# Side-chain edits in a nanobody directed at LYR motif-containing protein 2

The target is LYR motif-containing protein 2 from land plants (Embryophyta).

Target sequence: MDLQGFLLRARVLKLYRQALRAARKAPHDSRAELKQVIRQEMETNRDCKDRQKIRFLISEGTERLKGLTEMLGMQGHC

Starting nanobody, numbered sequentially: QVQLQESGGGLVQAGGSLRLSCAASGRAGGILIMGWYRQAPGKERELVATIDIVGNAEYADSVRGRFTIARDNAKNTVYLQMNSLNPEDTAVYYCNAGVFRLFSSGPNDYWGQGTQVTVSS

In silico complex, binder last:
């Protein structure tokens, strides 16, 4: 694995870890189901090898994580 | 993977009320936003109301004050209480559910088959 491939994988894993952390702040009745959806997406995308597609998806994933965090962060005390 | 089933539509006289329900089934986890859209014949589908996973609701100006959206996260169900109905509310009402997907660029939302609401004068 070259350096560029390693860095892309690290960014993907960081996004998944952050999404799982955000899901812990979801309302009690939704928390487990949201985590399961995120884990299923991790498994589905584990073997993607197209680096340009991965870079594009990381850009989209960064925006979607920001949106999730904003929605849940303001309600994180529930 | 997510299936949406609307109920509660029908025929009602102007000034009356209806309550729509939409239950999500299948892989219904991860639904961040649920909502209602409507489409009258010959018109574009328009937003009626949405409610997110934490309970924040948004309404179209045309229904604000008359319609109330509510959500039961444990049942993955959304409700639309429609009061003070008028003939302009006549439409097919569609349930919509937006799911969280971190990396998907495909369809991230699901639609019900629609339920007819007819308001007679």
């Amino acid at each position: 694995m070259d350096l560029q491939g390693f860095l892309l994988r690290a960014r993907v894993l960081k996004l998944y870890r952050q999404a799982l952390r955000a899901a812990r702040k979801a309302p009690h009745d939704s928390r487990a189901e949201l985590k399961q959806v995120i884990r299923q997406e991790m498994e589905t995308n584990r073997d993607c090898k197209d680096r340009q597609k991965i870079r594009f998806l990381i850009s989209e994933g960064t925006e979607r994580l920001k949106g999730l965090t904003e929605m849940l962060g303001m309600q994180g005390h529930c | 993977q997510v299936q949406l089933q609307e109920s509660g539509g029908g025929l009602v006289q102007a000034g009356g009320s209806l309550r729509l329900s939409c239950a999500a089934s299948g892989r219904a986890g991860g639904i961040l936003i649920m909502g209602w859209y409507r489409q009258a014949p010959g018109k574009e589908r328009e937003l009626v109301a949405t409610i997110d996973i934490v309970g924040n609701a948004e309404y179209a100006d045309s229904v604000r004050g008359r319609f109330t959206i509510a959500r039961d996260n444990a049942k993955n169900t959304v409700y639309l209480q429609m009061n003070s109905l008028n003939p302009e509310d006549t439409a097919v009402y569609y349930c919509n559910a937006g799911v969280f997907r971190l990396f998907s660029s495909g369809p991230n939302d699901y639609w019900g088959q629609g339920t007819q609401v007819t308001v007679s004068s």

All structures and outcomes reported here come from computed predictions, and no affinity has been measured.

Trial 1. Next to the starting design, the L32K/N108V variant is predicted to bind about equally well. In CDR1, lysine keeps the leucine's contact with target M71 but loses target L68, while in CDR3 valine gives up a faint contact with target R64. Binder N76 gains a hydrogen bond to target E33. Lysine's long hydrocarbon stem may partly substitute for leucine. The starting design remains the incumbent.

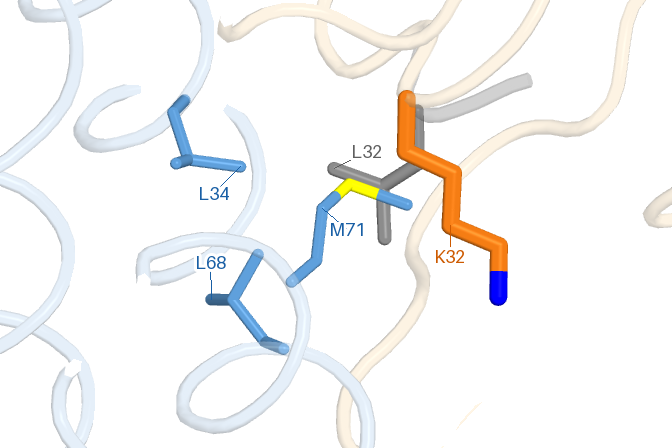
Binder edit L32K beside target L34, L68 and M71, with the old side chain in gray, the new one in orange and target residues in blue. These views use one predicted model apiece and draw its polar contacts as dashes; only those that persist from model to model count as bonds in the text.

Trial 2. V54T/F100I is weaker than the incumbent in predicted binding. In CDR3, F100 spans target L34, I38, R64 and L68; isoleucine keeps L34 and I38 and adds V37, but no longer reaches R64 or L68. In CDR2, threonine trades target P27 and Q75 for L72. The shorter reach at position 100 is a plausible cause, although the edits are not separated.

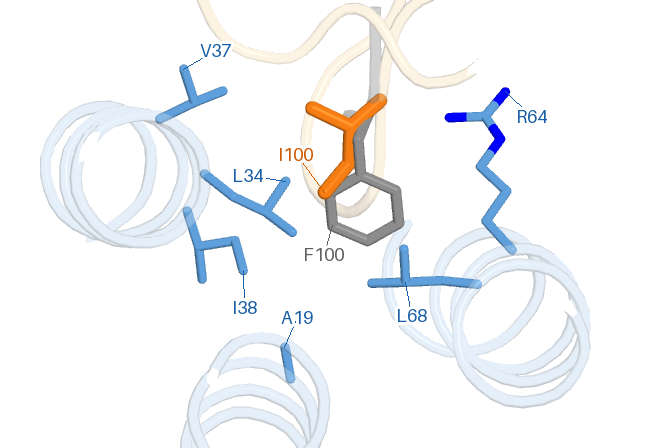
Binder edit F100I among target L34, V37, I38, R64 and L68.

Trial 3. Introducing L102F/S105W into CDR3 decreases the predicted affinity. L102 nestles among target L15, Y16, A19, G61 and L65, and its backbone hydrogen-bonds to target E41. Phenylalanine loses Y16, L65 and that bond, which suggests that a rigid ring fits this hydrophobic recess less well. Neither residue at binder position 105 makes a lasting contact.

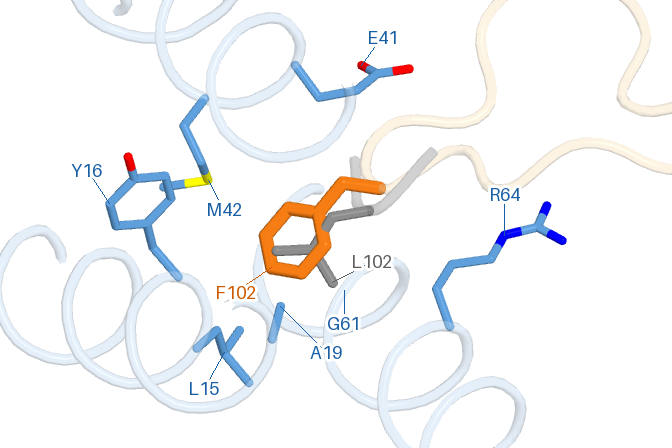
Binder edit L102F near target L15, Y16, A19, E41 and G61.

Trial 4. Next to the incumbent, the A28S/L32P variant is predicted to bind far worse. Binder A28 only grazes target E33, whereas L32 rests against target L68 and M71. The variant yields no reliable model of the complex. Since lysine was tolerated at position 32, proline's restriction of the CDR1 backbone is a likelier explanation than the loss of leucine itself.

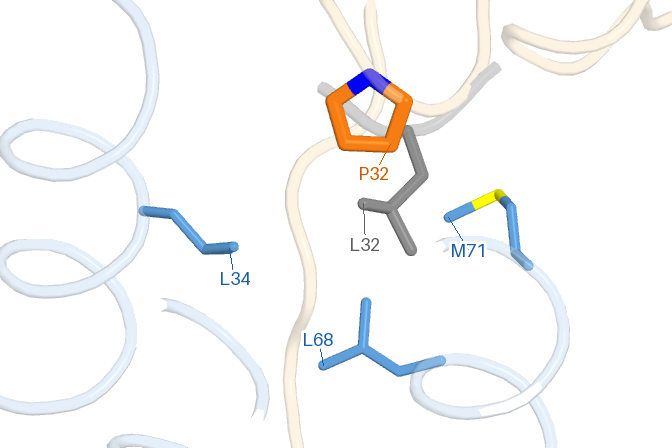
Binder edit L32P with target L34, L68 and M71.

Trial 5. G29H/G30A is stronger than the incumbent in predicted binding. Both CDR1 glycines only brush the target helix around E33 and V37. Histidine does no more, but the methyl group of binder A30 settles against target L34 and V37. Framework N73 and N76 also gain hydrogen bonds to target S30 and E33, respectively. Added hydrophobic contact and a less flexible loop may both contribute, and the variant becomes the incumbent.

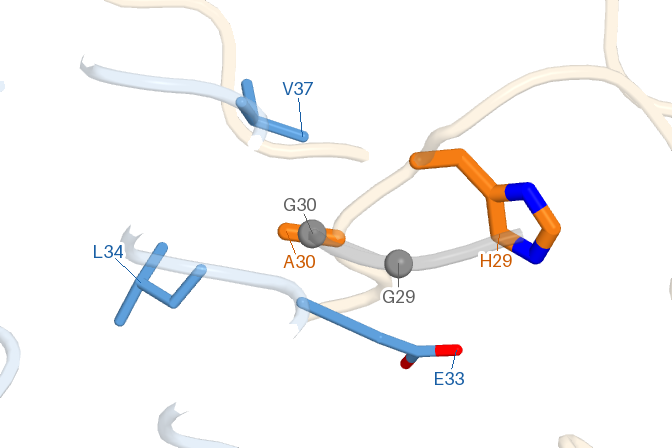
Binder edits G29H and G30A facing target E33, L34 and V37.

Trial 6. Introducing I53L/F100P lowers the binder's predicted affinity. Proline retains only target L34 from the patch covered by F100, and leucine in CDR2 keeps target M71 while exchanging S30 for Q75. The whole binder shifts, drawing its A30 away from target L34 and V37. As in trial 2, removing the ring may leave this patch poorly filled.

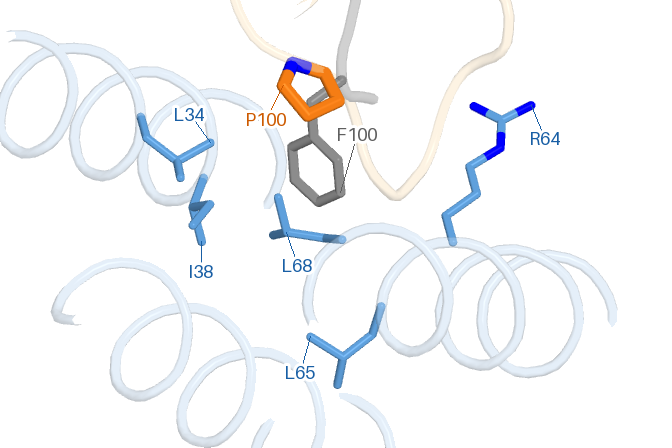
Binder edit F100P with target L34, I38, R64 and L68.

Trial 7. Next to the incumbent, the H29S/N108Y variant is predicted to bind better. Serine, like histidine, merely skims target E33 and V37. Tyrosine, however, turns the asparagine's marginal contact with target R64 into a hydrogen bond, presumably because its hydroxyl reaches farther. This bond is the most evident gain, though it is not tested alone, and binder F103 loses touch with target L15. Both edits are carried forward.

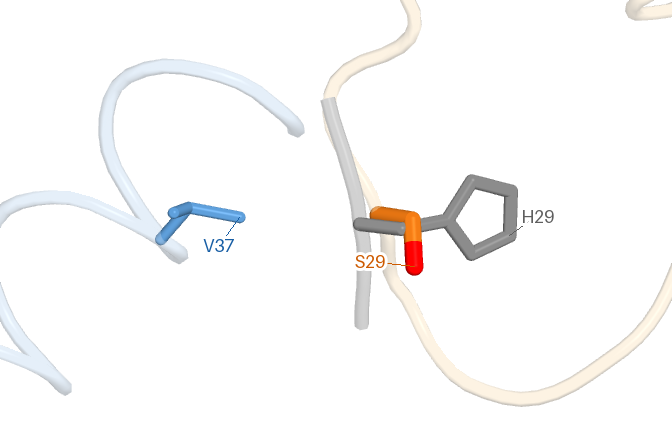
Binder edit H29S beside target V37.

Trial 8. F100T/L102P is far weaker than the incumbent in predicted binding, and no dependable complex emerges. Threonine is much smaller than the ring that covered target L34, I38, R64 and L68. Proline lacks a backbone NH, so it cannot donate a hydrogen bond to target E41 as L102 presumably does. Either change could unseat CDR3.

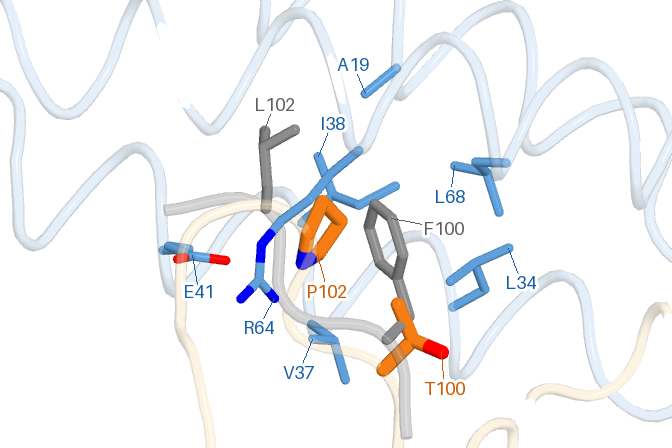
Binder edits F100T and L102P near target A19, L34, I38, E41, R64 and L68.

Trial 9. Introducing L32Y/F100Y sharply decreases the predicted affinity. Binder Y32 preserves the contact with target M71. Binder Y100 keeps target L34, R64 and L68 and adds a hydrogen bond to the R64 backbone, but loses I38. These modest changes do not explain so large a decline, although burying a hydroxyl among hydrophobic side chains may cost more than the new bond returns.

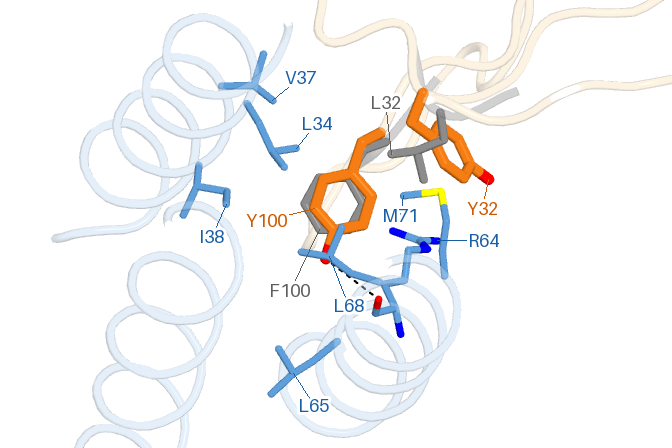
Binder edits L32Y and F100Y with target L34, I38, R64, L68 and M71.

Trial 10. Next to the incumbent, the S104T/Y108D variant is predicted to bind far worse. In CDR3, threonine preserves the serine's backbone hydrogen bonds to target E41 and R64 and its side-chain bond to E41, though neighbouring F103 loses side-chain contact with E41. Aspartate at 108 loses the bond to target R64 despite its complementary charge. It is probably too short, but the extra methyl at 104 may also contribute.

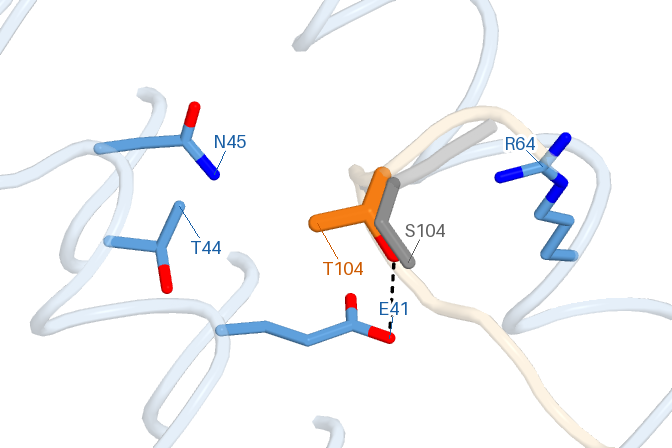
Binder edit S104T near target E41, T44, N45 and R64.

Trial 11. R101K/L102N is far weaker than the incumbent in predicted binding, with no trustworthy placement on the target. Binder R101 bonds to target R64 through its backbone, which lysine could in principle do too. Asparagine is the more suspect change, since it brings a polar amide to the place where leucine meets target A19 and G61.

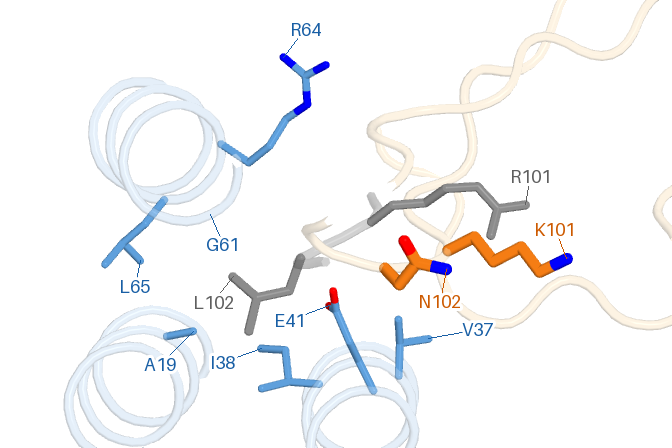
Binder edits R101K and L102N near target A19, E41, G61 and R64.

Trial 12. Introducing L102W/F103Y greatly reduces the predicted affinity, and the binding arrangement becomes uncertain. In the incumbent, L102 lies against target A19 and G61, and F103 against target V12, E41, L57 and G61. Enlarging both residues probably crowds the space where they approach the helix bearing G61.

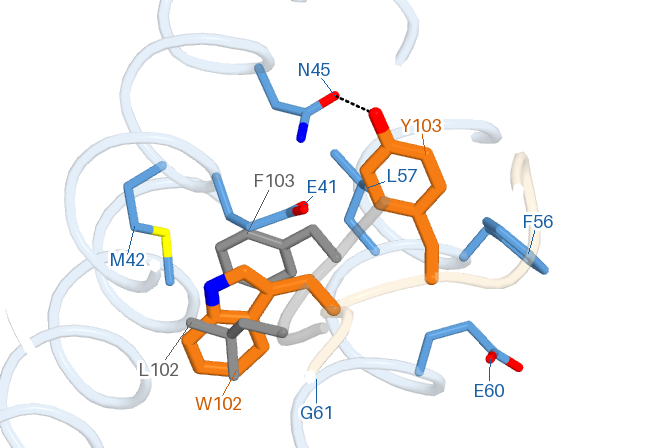
Binder edits L102W and F103Y with target E41, L57, E60 and G61.

Trial 13. Next to the incumbent, the F103Y/Y108W variant is predicted to bind far worse. Binder Y103 keeps target E41 and L57 but loses V12 and G61, suggesting that its hydroxyl displaces the ring. Tryptophan leans against target R64 without the tyrosine's hydrogen bond, and the backbone bond from binder R101 to R64 also disappears. Both variants containing F103Y fare badly, but neither isolates it.

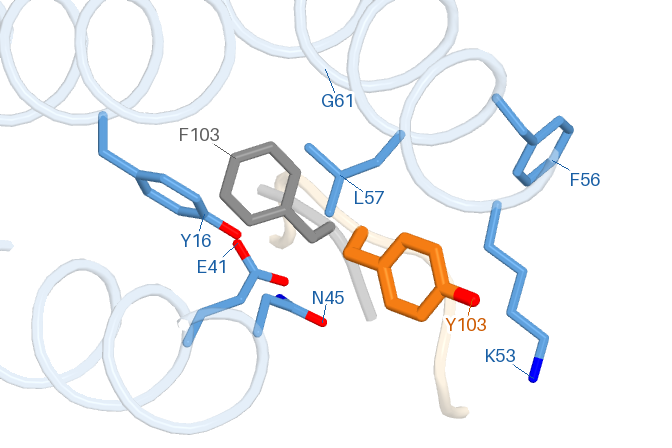
Binder edit F103Y near target Y16, E41, L57 and G61.

Trial 14. D52N/G98R is stronger than the incumbent in predicted binding. Asparagine in CDR2 touches target M71 as aspartate did, and neither glycine nor arginine at CDR3 position 98 engages the target steadily. Elsewhere, binder I33 gains contact with target M71 and F103 recovers target L15. The benefit seems indirect, perhaps arising from loop shape or from a more positive binder facing the target's acidic residues. This variant becomes the incumbent.

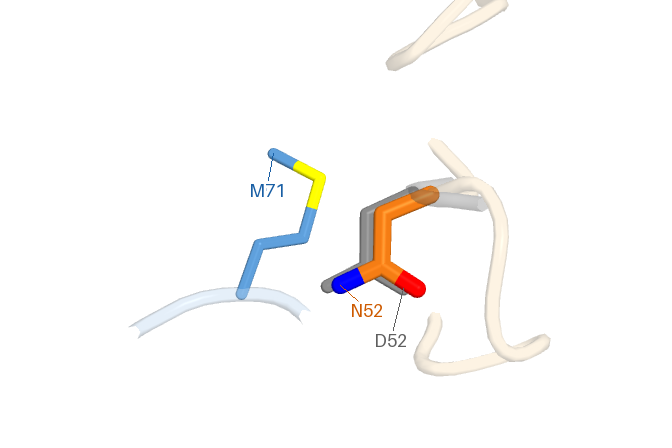
Binder edit D52N beside target M71.

Trial 15. Introducing A28T/A57P leaves the predicted affinity essentially unchanged. Binder A28 only brushes target Q36 and V37, whereas the larger threonine rests against target E33 and Q36. Binder A30 meanwhile loses target V37, which may offset the gain. Position 57 in CDR2 makes no sustained contact with either side chain. Neither edit is retained.

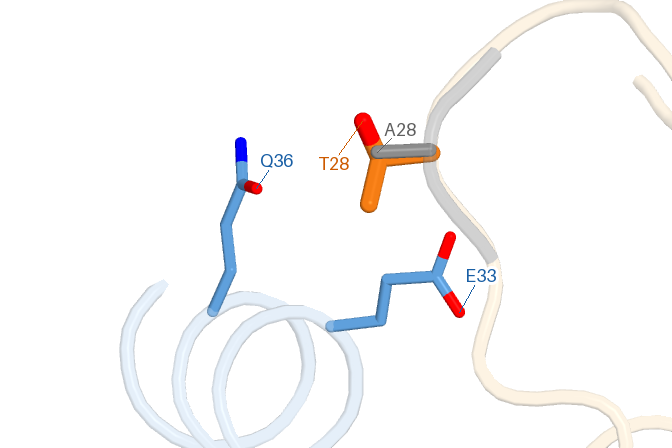
Binder edit A28T facing target E33 and Q36.

Trial 16. Next to the incumbent, the A28T/M34Y variant is predicted to bind about equally well. Threonine now hydrogen-bonds to target Q36, while position 34 in CDR1 has no stable contact as methionine or tyrosine. Binder N73 replaces A74 against target D29, and binder A30 again loses target V37. Threonine at 28 thus appears to redistribute contacts without net benefit, and the incumbent stands.

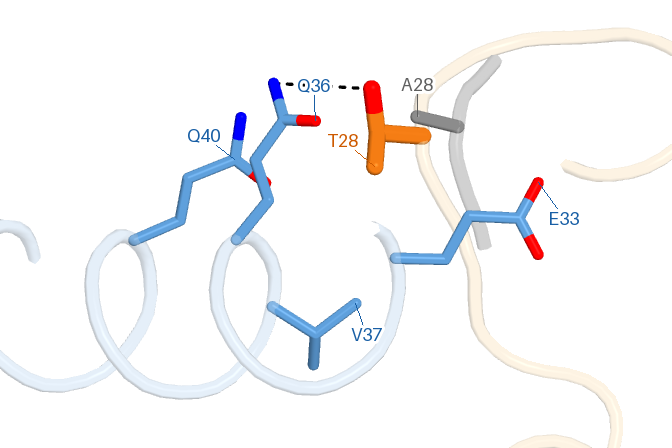
Binder edit A28T with target E33, Q36, V37 and Q40.

Trial 17. L32R/L102G is far weaker than the incumbent in predicted binding and gives no credible complex. Glycine removes the side chain lying against target A19 and G61 and probably loosens the backbone that bonds to target E41. Arginine brings a bulky charged group toward target M71. The tolerance of lysine at 32 points toward L102G as the cause, but does not establish that arginine is harmless.

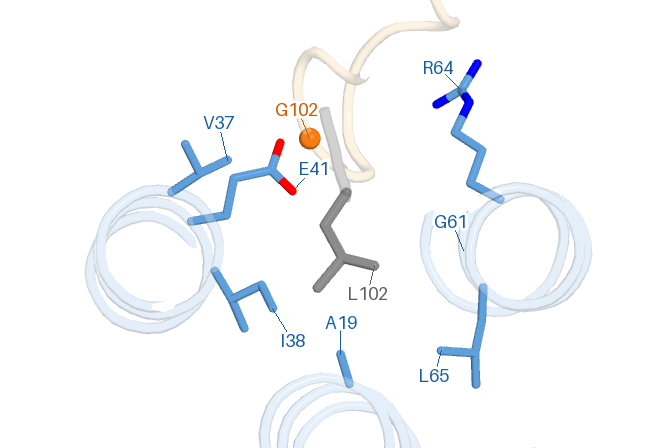
Binder edit L102G near target A19, E41, G61 and L65.

Trial 18. Introducing L32R/S104F greatly decreases the predicted affinity, again without a reliable model of the complex. Phenylalanine cannot reproduce the serine's side-chain hydrogen bond to target E41, and its bulk may disrupt the backbone bonds to target E41 and R64. Because arginine again replaces the leucine beside target M71, the two effects cannot be separated.

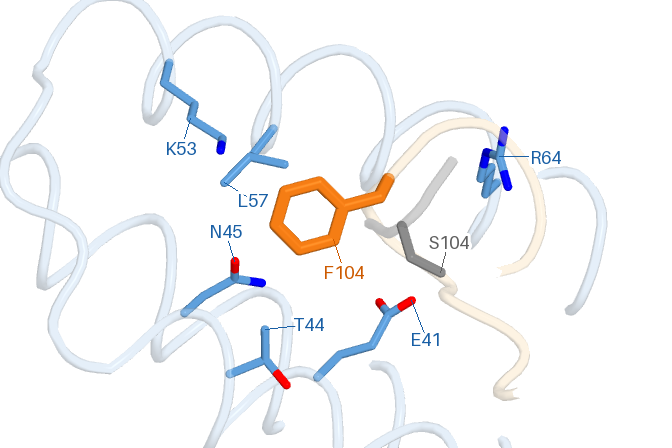
Binder edit S104F near target E41, N45, L57 and R64.

The best design overall is that of trial 14, which carries G29S/G30A/D52N/G98R/N108Y relative to the start. It is predicted to bind far better than the starting nanobody, and its interface is modelled with confidence.

Final sequence: QVQLQESGGGLVQAGGSLRLSCAASGRASAILIMGWYRQAPGKERELVATINIVGNAEYADSVRGRFTIARDNAKNTVYLQMNSLNPEDTAVYYCNARVFRLFSSGPYDYWGQGTQVTVSS

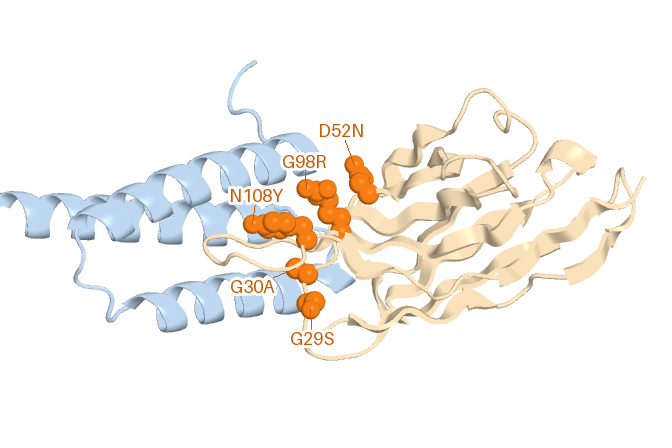
The final complex, with the target in pale blue, the binder in pale orange and the side chains that differ from the start as orange spheres.

The predictions favor a binder whose CDR3 combines closely fitted hydrophobic side chains with hydrogen bonds to target E41 and R64. Phenylalanine at 100 covers target L34, I38, R64 and L68, leucine at 102 fits against target A19 and G61, and phenylalanine at 103 meets target L15, E41, L57 and G61. The backbone of binder residues 101 to 104 bonds to E41 and R64, supported by a small serine at 104 and a long, hydrogen-bonding tyrosine at 108.

Around this core, the predictions favor alanine at 30 against target L34 and V37, and mostly aliphatic side chains at 32, 33, 53 and 54 around target P27, M71 and L72. Framework N73 and N76 supply bonds to target S30 and E33. Asparagine at 52 and arginine at 98 are favored as a pair, while positions 28, 34 and 57 appear tolerant of the changes tried.

The changes to avoid are those that shrink, enlarge or add polarity to binder positions 100, 102 and 103, along with bulk at 104, aspartate or tryptophan at 108, and proline at 32, 100 or 102. Since every edit was tested with a partner, these preferences remain inferences from the pattern of predictions.